Our target is a HAD-superfamily hydrolase from Streptococcus: MQIYDNDGNEANHKKILVFDLDGTIVYNGTNIEPMILEFLLSIQDSYEIIFASARPIRDMLPLLIDFQKNQLIGGNGSMIRKDNNISLVARIPEKAMITILHLIHKLDLDYIVDYSWDYSARIRDINNAILEKLDSGRLAENVNLAPSNVSKVILFNISRGMVANFEEMDCINVLYHEHVHELVITSKGVDKYSALTLLIDRKPYYAFGNDKNDIALLNNSEKGYAIEYSFNHSGNVQDITKNQMIDSLSKLDIFK

Our starting minibinder has 64 residues: DRRRRDNFSSFFLELAEKYRDAEDEFPEFVLRLFADKDSPSDLTDEELDRALERFDRFVARLER

Backbone model:
Amino acid sequence: MQIYDNDGNEANHKKILVFDLDGTIVYNGTNIEPMILEFLLSIQDSYEIIFASARPIRDMLPLLIDFQKNQLIGGNGSMIRKDNNISLVARIPEKAMITILHLIHKLDLDYIVDYSWDYSARIRDINNAILEKLDSGRLAENVNLAPSNVSKVILFNISRGMVANFEEMDCINVLYHEHVHELVITSKGVDKYSALTLLIDRKPYYAFGNDKNDIALLNNSEKGYAIEYSFNHSGNVQDITKNQMIDSLSKLDIFK
Amino acid sequence: DRRRRDNFSSFFLELAEKYRDAEDEFPEFVLRLFADKDSPSDLTDEELDRALERFDRFVARLER
Repeated sequence: MQIYDNDGNEANHKKILVFDLDGTIVYNGTNIEPMILEFLLSIQDSYEIIFASARPIRDMLPLLIDFQKNQLIGGNGSMIRKDNNISLVARIPEKAMITILHLIHKLDLDYIVDYSWDYSARIRDINNAILEKLDSGRLAENVNLAPSNVSKVILFNISRGMVANFEEMDCINVLYHEHVHELVITSKGVDKYSALTLLIDRKPYYAFGNDKNDIALLNNSEKGYAIEYSFNHSGNVQDITKNQMIDSLSKLDIFK
Repeated sequence: DRRRRDNFSSFFLELAEKYRDAEDEFPEFVLRLFADKDSPSDLTDEELDRALERFDRFVARLER
């Protein structure tokens, strides 16, 4: 549909780009890869850029200093930033949180519980790489556990056998990262794509992602790029390498 | 550790306040424990362990 401004001229229709952060444009957990950042800054007036992440928005902000007004998707789709306002899209039900905390106790698990901004954390392994990402901007507080307003839970040092305890719960979504023994819990029916529809409705977009939590985002895009992550995807998704992201991002067909 | 104990103690108090009218041993026990405490960190390890035992049974009842 053509949209006209107040003077009757056709309004600019920027193409929409959606970038996952860790593993897609951030490889060291602390900053956007410099060559990628330079390109994104060079196109930001011509494209609408949205960032989507497993990180709560609190933890995205230190990576996105140059993108202060962009729309954001955080907590694997549990929260959004729109018009400089951060809001919860979904929350883990309180009854589920009671059960999750019970399991944390019984299995003696380390955890991060994210609310809308603050968090509750217990991480005994001081070498856990997540510690570099958890509130790296020192923007929030490690507060007492609460059963309500929880956007996401991460459980650490969890084995495949332990995951079954959480998969029995109908009201949550679980993503198990076996190679690092981490379980990510969000509200059922929440992912990066469902949150994106709240920001852009059904407008077409191009997507970049690298993990299980990007599958819906990639599959529903007009054109998607999976960075070093093979999955059974629709024909609109192309596998690319990390080196192509760093060295050849500007040469992708969508930018021509 | 102390942070974990403080976190669970605070959570138990909030939960007991929410379920105070349920006539269940868990909220009743927790509310009695905190009747003469100034903060969650004032619970002893033994008091917390007793609350945890009742929490186990409480969760089982909620899952019905």

The site centres on a target helix carrying E94, I98, L101, H102, H105 and K106. Beside it lie strands bearing Y111 and R122, and a loop from N142 to P147. The binder meets this surface with its first and third helices. Every structure and binding effect here is computed rather than measured. We compare each design with the baseline, the best one so far.

We begin with L to I at position 52, where the leucine in the binder's third helix rests against the target's H105. This mutation probably impairs binding. The variant has no reliable pose, so we cannot read its contacts, but a side chain branching near the backbone may reach the histidine less well.

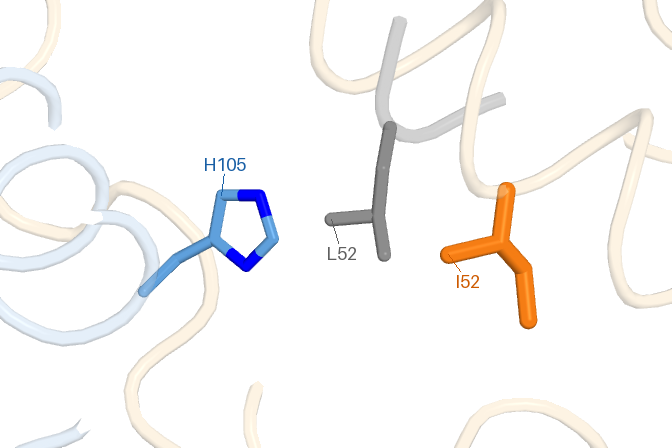
L to I at position 52, overlaid on the earlier pose beside target H105, with the old side chain gray, the new one orange and target residues blue. The close-ups each come from a single predicted structure, whose polar contacts are dashed; the description keeps to bonds found in a majority of the models.

Next, the binder is altered by K to Y at position 18, a first-helix lysine that forms a salt bridge with the target's E94. Its predicted grip loosens. The new contacts are uncertain, though a neutral tyrosine cannot replace that charge pairing.

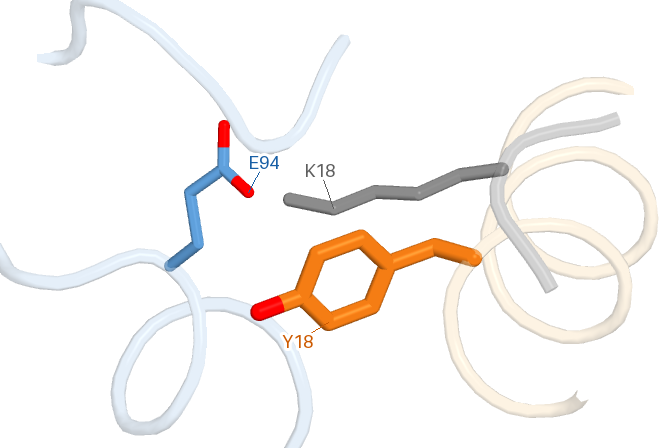
K to Y at position 18, with target E94.

Now take F to R at position 8, where the first helix sets a ring against the target's L101, H105 and L145. Predicted affinity stands below that of the baseline. No dependable pose emerges; presumably a charge is unwelcome between two leucines.

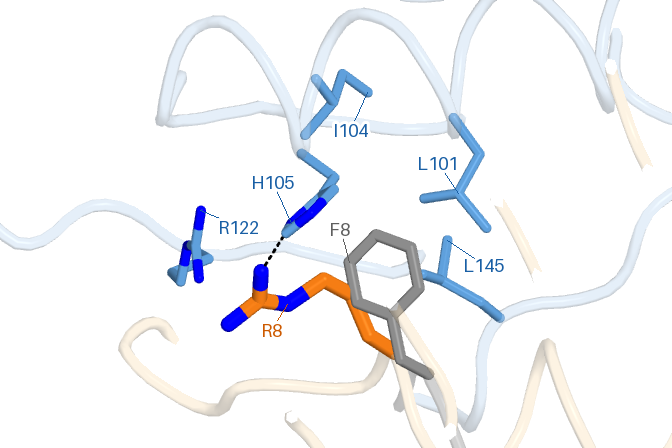
F to R at position 8, among target L101, H105 and L145.

In the third helix, the binder's F55 lies against the target's I98 and H102. Once we change F to H at position 55, the binder is expected to hold on more loosely. Its placement is unclear, but a smaller, more polar ring may cover the isoleucine poorly.

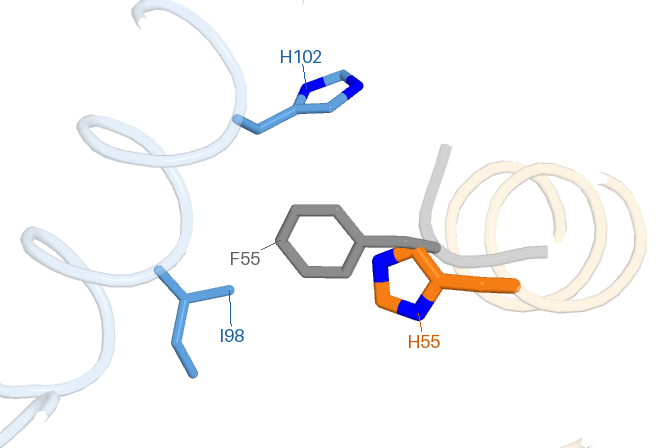
F to H at position 55, overlaid on the earlier pose, with target I98 and H102.

The target's I98 also touches the binder's Y19, in the first helix. Y to F at position 19 probably weakens binding. Only a hydroxyl is removed, and without a trustworthy pose the contacts don't explain why that matters.

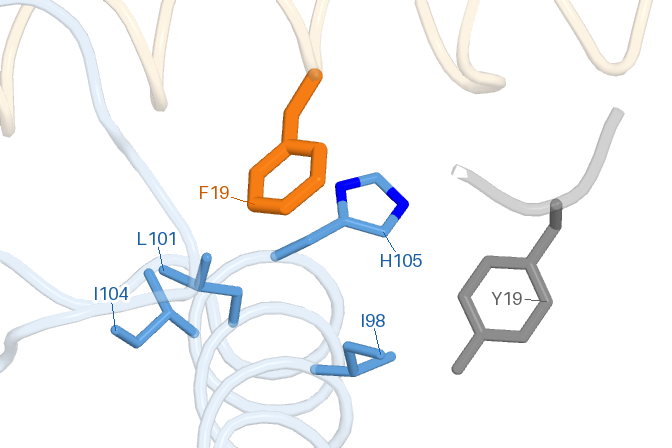
Y to F at position 19, overlaid on the earlier pose, with target I98 and L101.

Still on the starting sequence, we make R to Y at position 4. This first-helix arginine hydrogen bonds to the target's H105 and lies against its R122, positive beside positive. The modelled grip tightens, and this becomes the baseline. The tyrosine nestles against the target's Y111 and R122, while the binder's N7 gains a hydrogen bond to target S120. Trading repulsion for aromatic packing is the likely benefit.

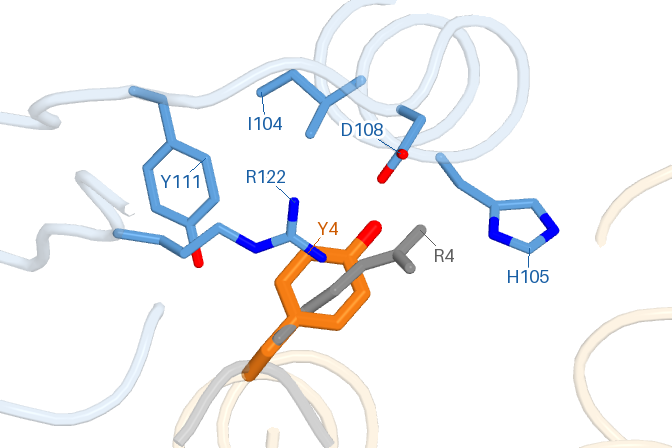
R to Y at position 4, with target H105, Y111 and R122.

What about Y to K at position 4, replacing the ring that meets the target's Y111 and R122? Computed affinity falls below the baseline's. We get no credible pose, but lysine plausibly restores the repulsion from R122.

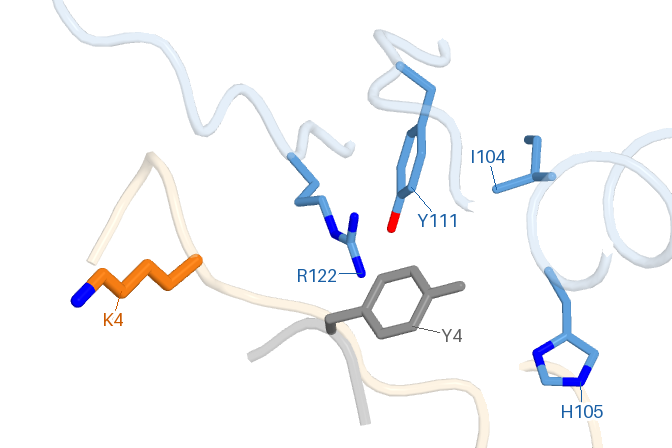
Y to K at position 4, overlaid on the earlier pose, with target Y111 and R122.

We return to the leucine touching the target's H105, with L to F at position 52. Once this mutation is made, the binder is predicted to grip far more tightly, so we keep it alongside Y4. The phenylalanine touches the same histidine, and the binder's N7 loses its hydrogen bond to target Y111. A broad, flat ring may fit against histidine better than leucine or isoleucine does.

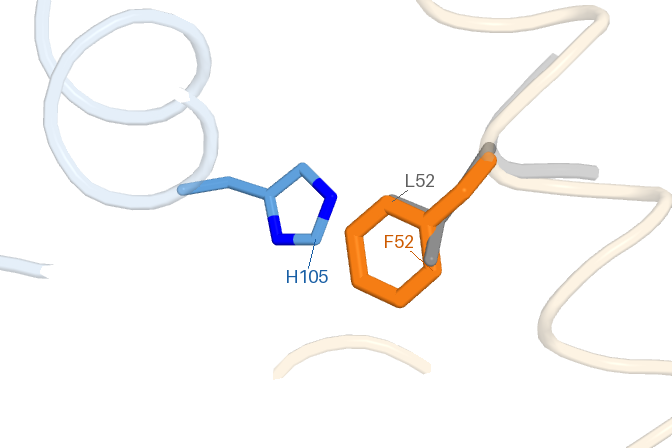
L to F at position 52, with target H105.

Now we combine Y to R at position 4 with F to R at position 8. In this baseline, the tyrosine hydrogen bonds to the target's H105 besides touching its Y111 and R122, and the phenylalanine contacts its L101, H105 and L145. The pair probably impairs binding severely. The pose is unresolved, but each arginine has already looked unfavorable separately.

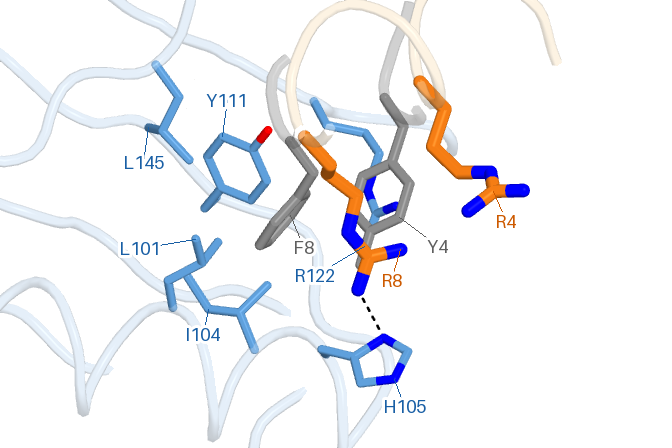
Y to R at position 4 and F to R at position 8, with target L101, H105 and R122.

The binder is next altered by R to I at position 3 and F to N at position 8. The arginine hydrogen bonds to the target's N142, through backbone and side chain, and the phenylalanine occupies its leucine-lined patch. The predicted grip is greatly loosened. With no reliable pose, we can suspect lost hydrogen bonds, lost hydrophobic packing, or both.

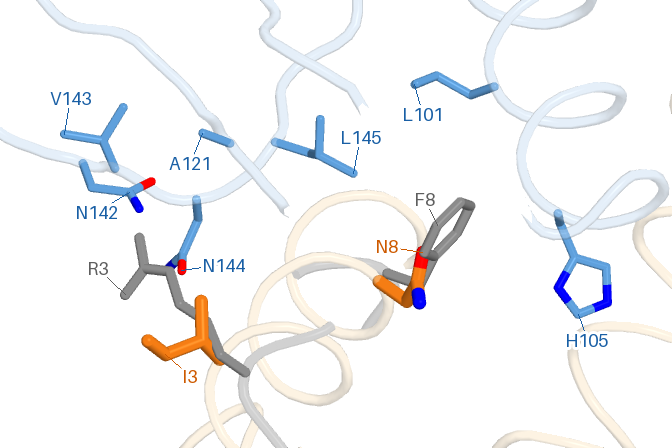
R to I at position 3 and F to N at position 8, with target L101, N142 and L145.

Consider Y to W at position 4 with D to S at position 56. The tyrosine engages the target's H105, Y111 and R122; the third-helix aspartate hydrogen bonds to its H102 and pairs with its K106. Modelled affinity stands far below the baseline's. Of those target partners, tryptophan keeps only R122 and serine only H102. The binder's E63 gains a hydrogen bond to target T99, apparently too little to offset the lost tyrosine contacts and salt bridge.

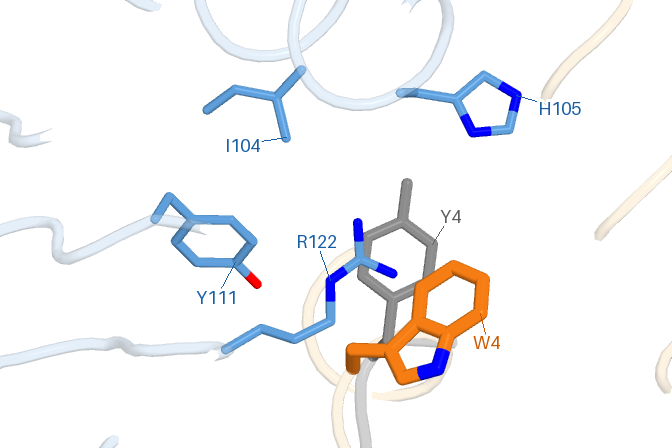
Y to W at position 4, with target H105, Y111 and R122.

Another design changes that same tyrosine, Y to F at position 4, and adds E to I at position 63, where the glutamate just grazes the target's T99. With both made, we expect a far looser hold. Phenylalanine still meets the target's Y111 and R122, and isoleucine still brushes T99. The missing hydrogen bond to target H105 is a plausible cause, though we cannot separate the two mutations.

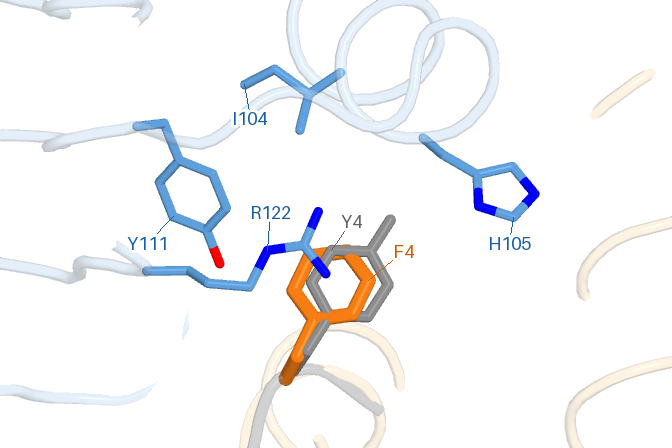
Y to F at position 4, with target H105, Y111 and R122.

Then come Y to N at position 4 and F to N at position 52, replacing two rings that contact the target's H105. This probably harms binding greatly. The binder's N4 hydrogen bonds to target Y111 and its N52 to target H105, while its F11 loses contact with target I98. New hydrogen bonds seem a poor exchange for aromatic surface here.

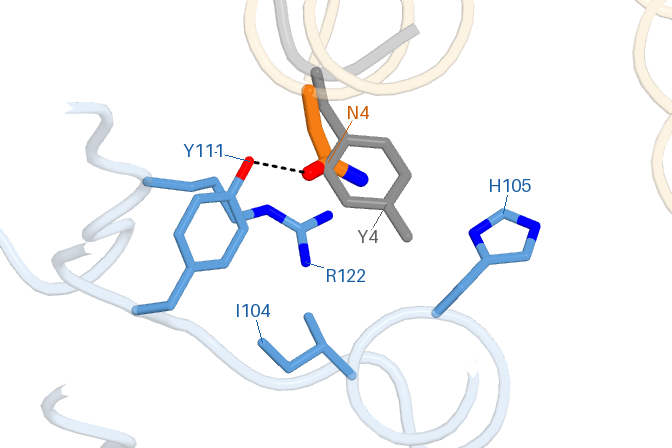
Y to N at position 4, with target H105, Y111 and R122.

In the first helix, we make R to K at position 3 and N to D at position 7. The arginine bonds to the target's N142; the asparagine bonds to its S120 and touches its L145. The computed grip tightens greatly, and both mutations join the baseline. Lysine keeps a hydrogen bond to the target's N142, adds one to its V143 backbone, and lies along its A121 and R122. Aspartate hydrogen bonds to the target's Y111 and L145 backbone. Meanwhile the binder's F8 trades target L145 for I104, and its Y4 leaves target Y111. Firmer anchoring to the loop's backbone may explain the gain, but the credit belongs to the pair.

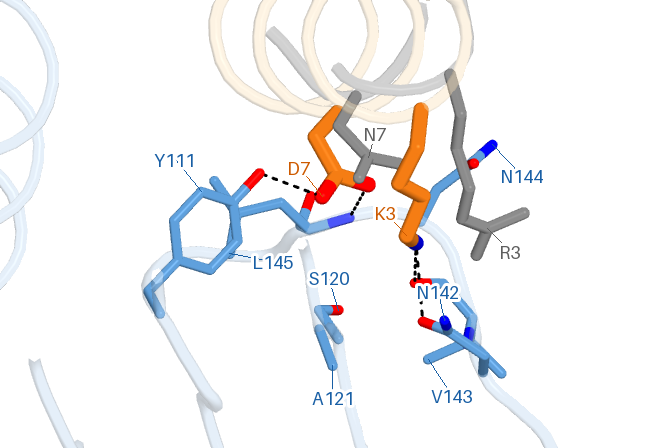
R to K at position 3 and N to D at position 7, with target Y111, N142, V143 and L145.

From there we try K to V at position 3, replacing the lysine bonded to the target's N142 and V143. Predicted affinity drops far below the baseline's. Valine touches only target R122, and the likely cost is that this short, nonpolar side chain cannot hydrogen bond to the loop.

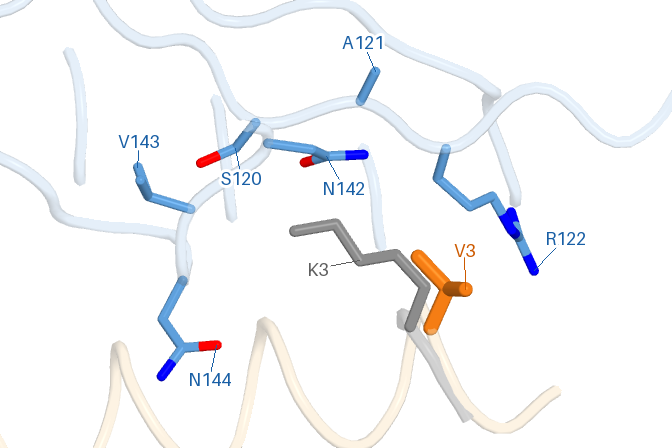
K to V at position 3, with target R122, N142 and V143.

Our best design therefore carries K3, Y4, D7 and F52, and is predicted to bind far better than the start, with a confidently modelled interface: DRKYRDDFSSFFLELAEKYRDAEDEFPEFVLRLFADKDSPSDLTDEELDRAFERFDRFVARLER

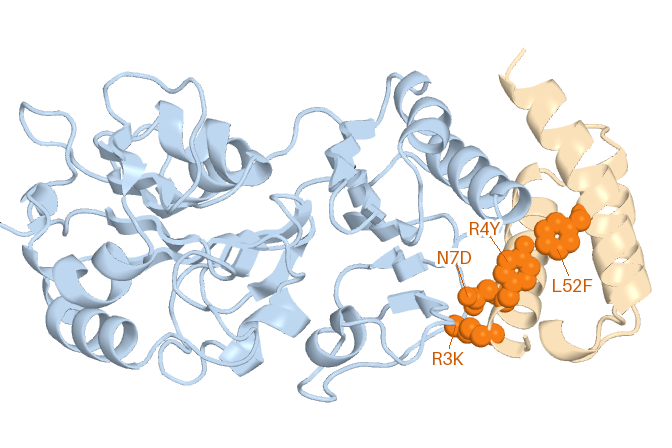
The final complex, with the target pale blue, the binder pale orange and side chains that differ from the start as orange spheres.

So what does this target want? The predictions favor a hydrophobic core, with the binder's F8, Y19 and F55 covering the target's helix from I98 to H105, alongside its own untested F11. They favor phenylalanine at position 52 against target H105, and tyrosine at position 4, offering both a ring and a hydroxyl. At the edges, they favor the binder's K3 and D7 together, hydrogen bonding to the target's loop, and keeping the salt bridges from K18 to target E94 and, less certainly, from D56 to target K106. They disfavor positive charge at position 4, polar replacements for the interface rings, and branched, nonpolar side chains at position 3.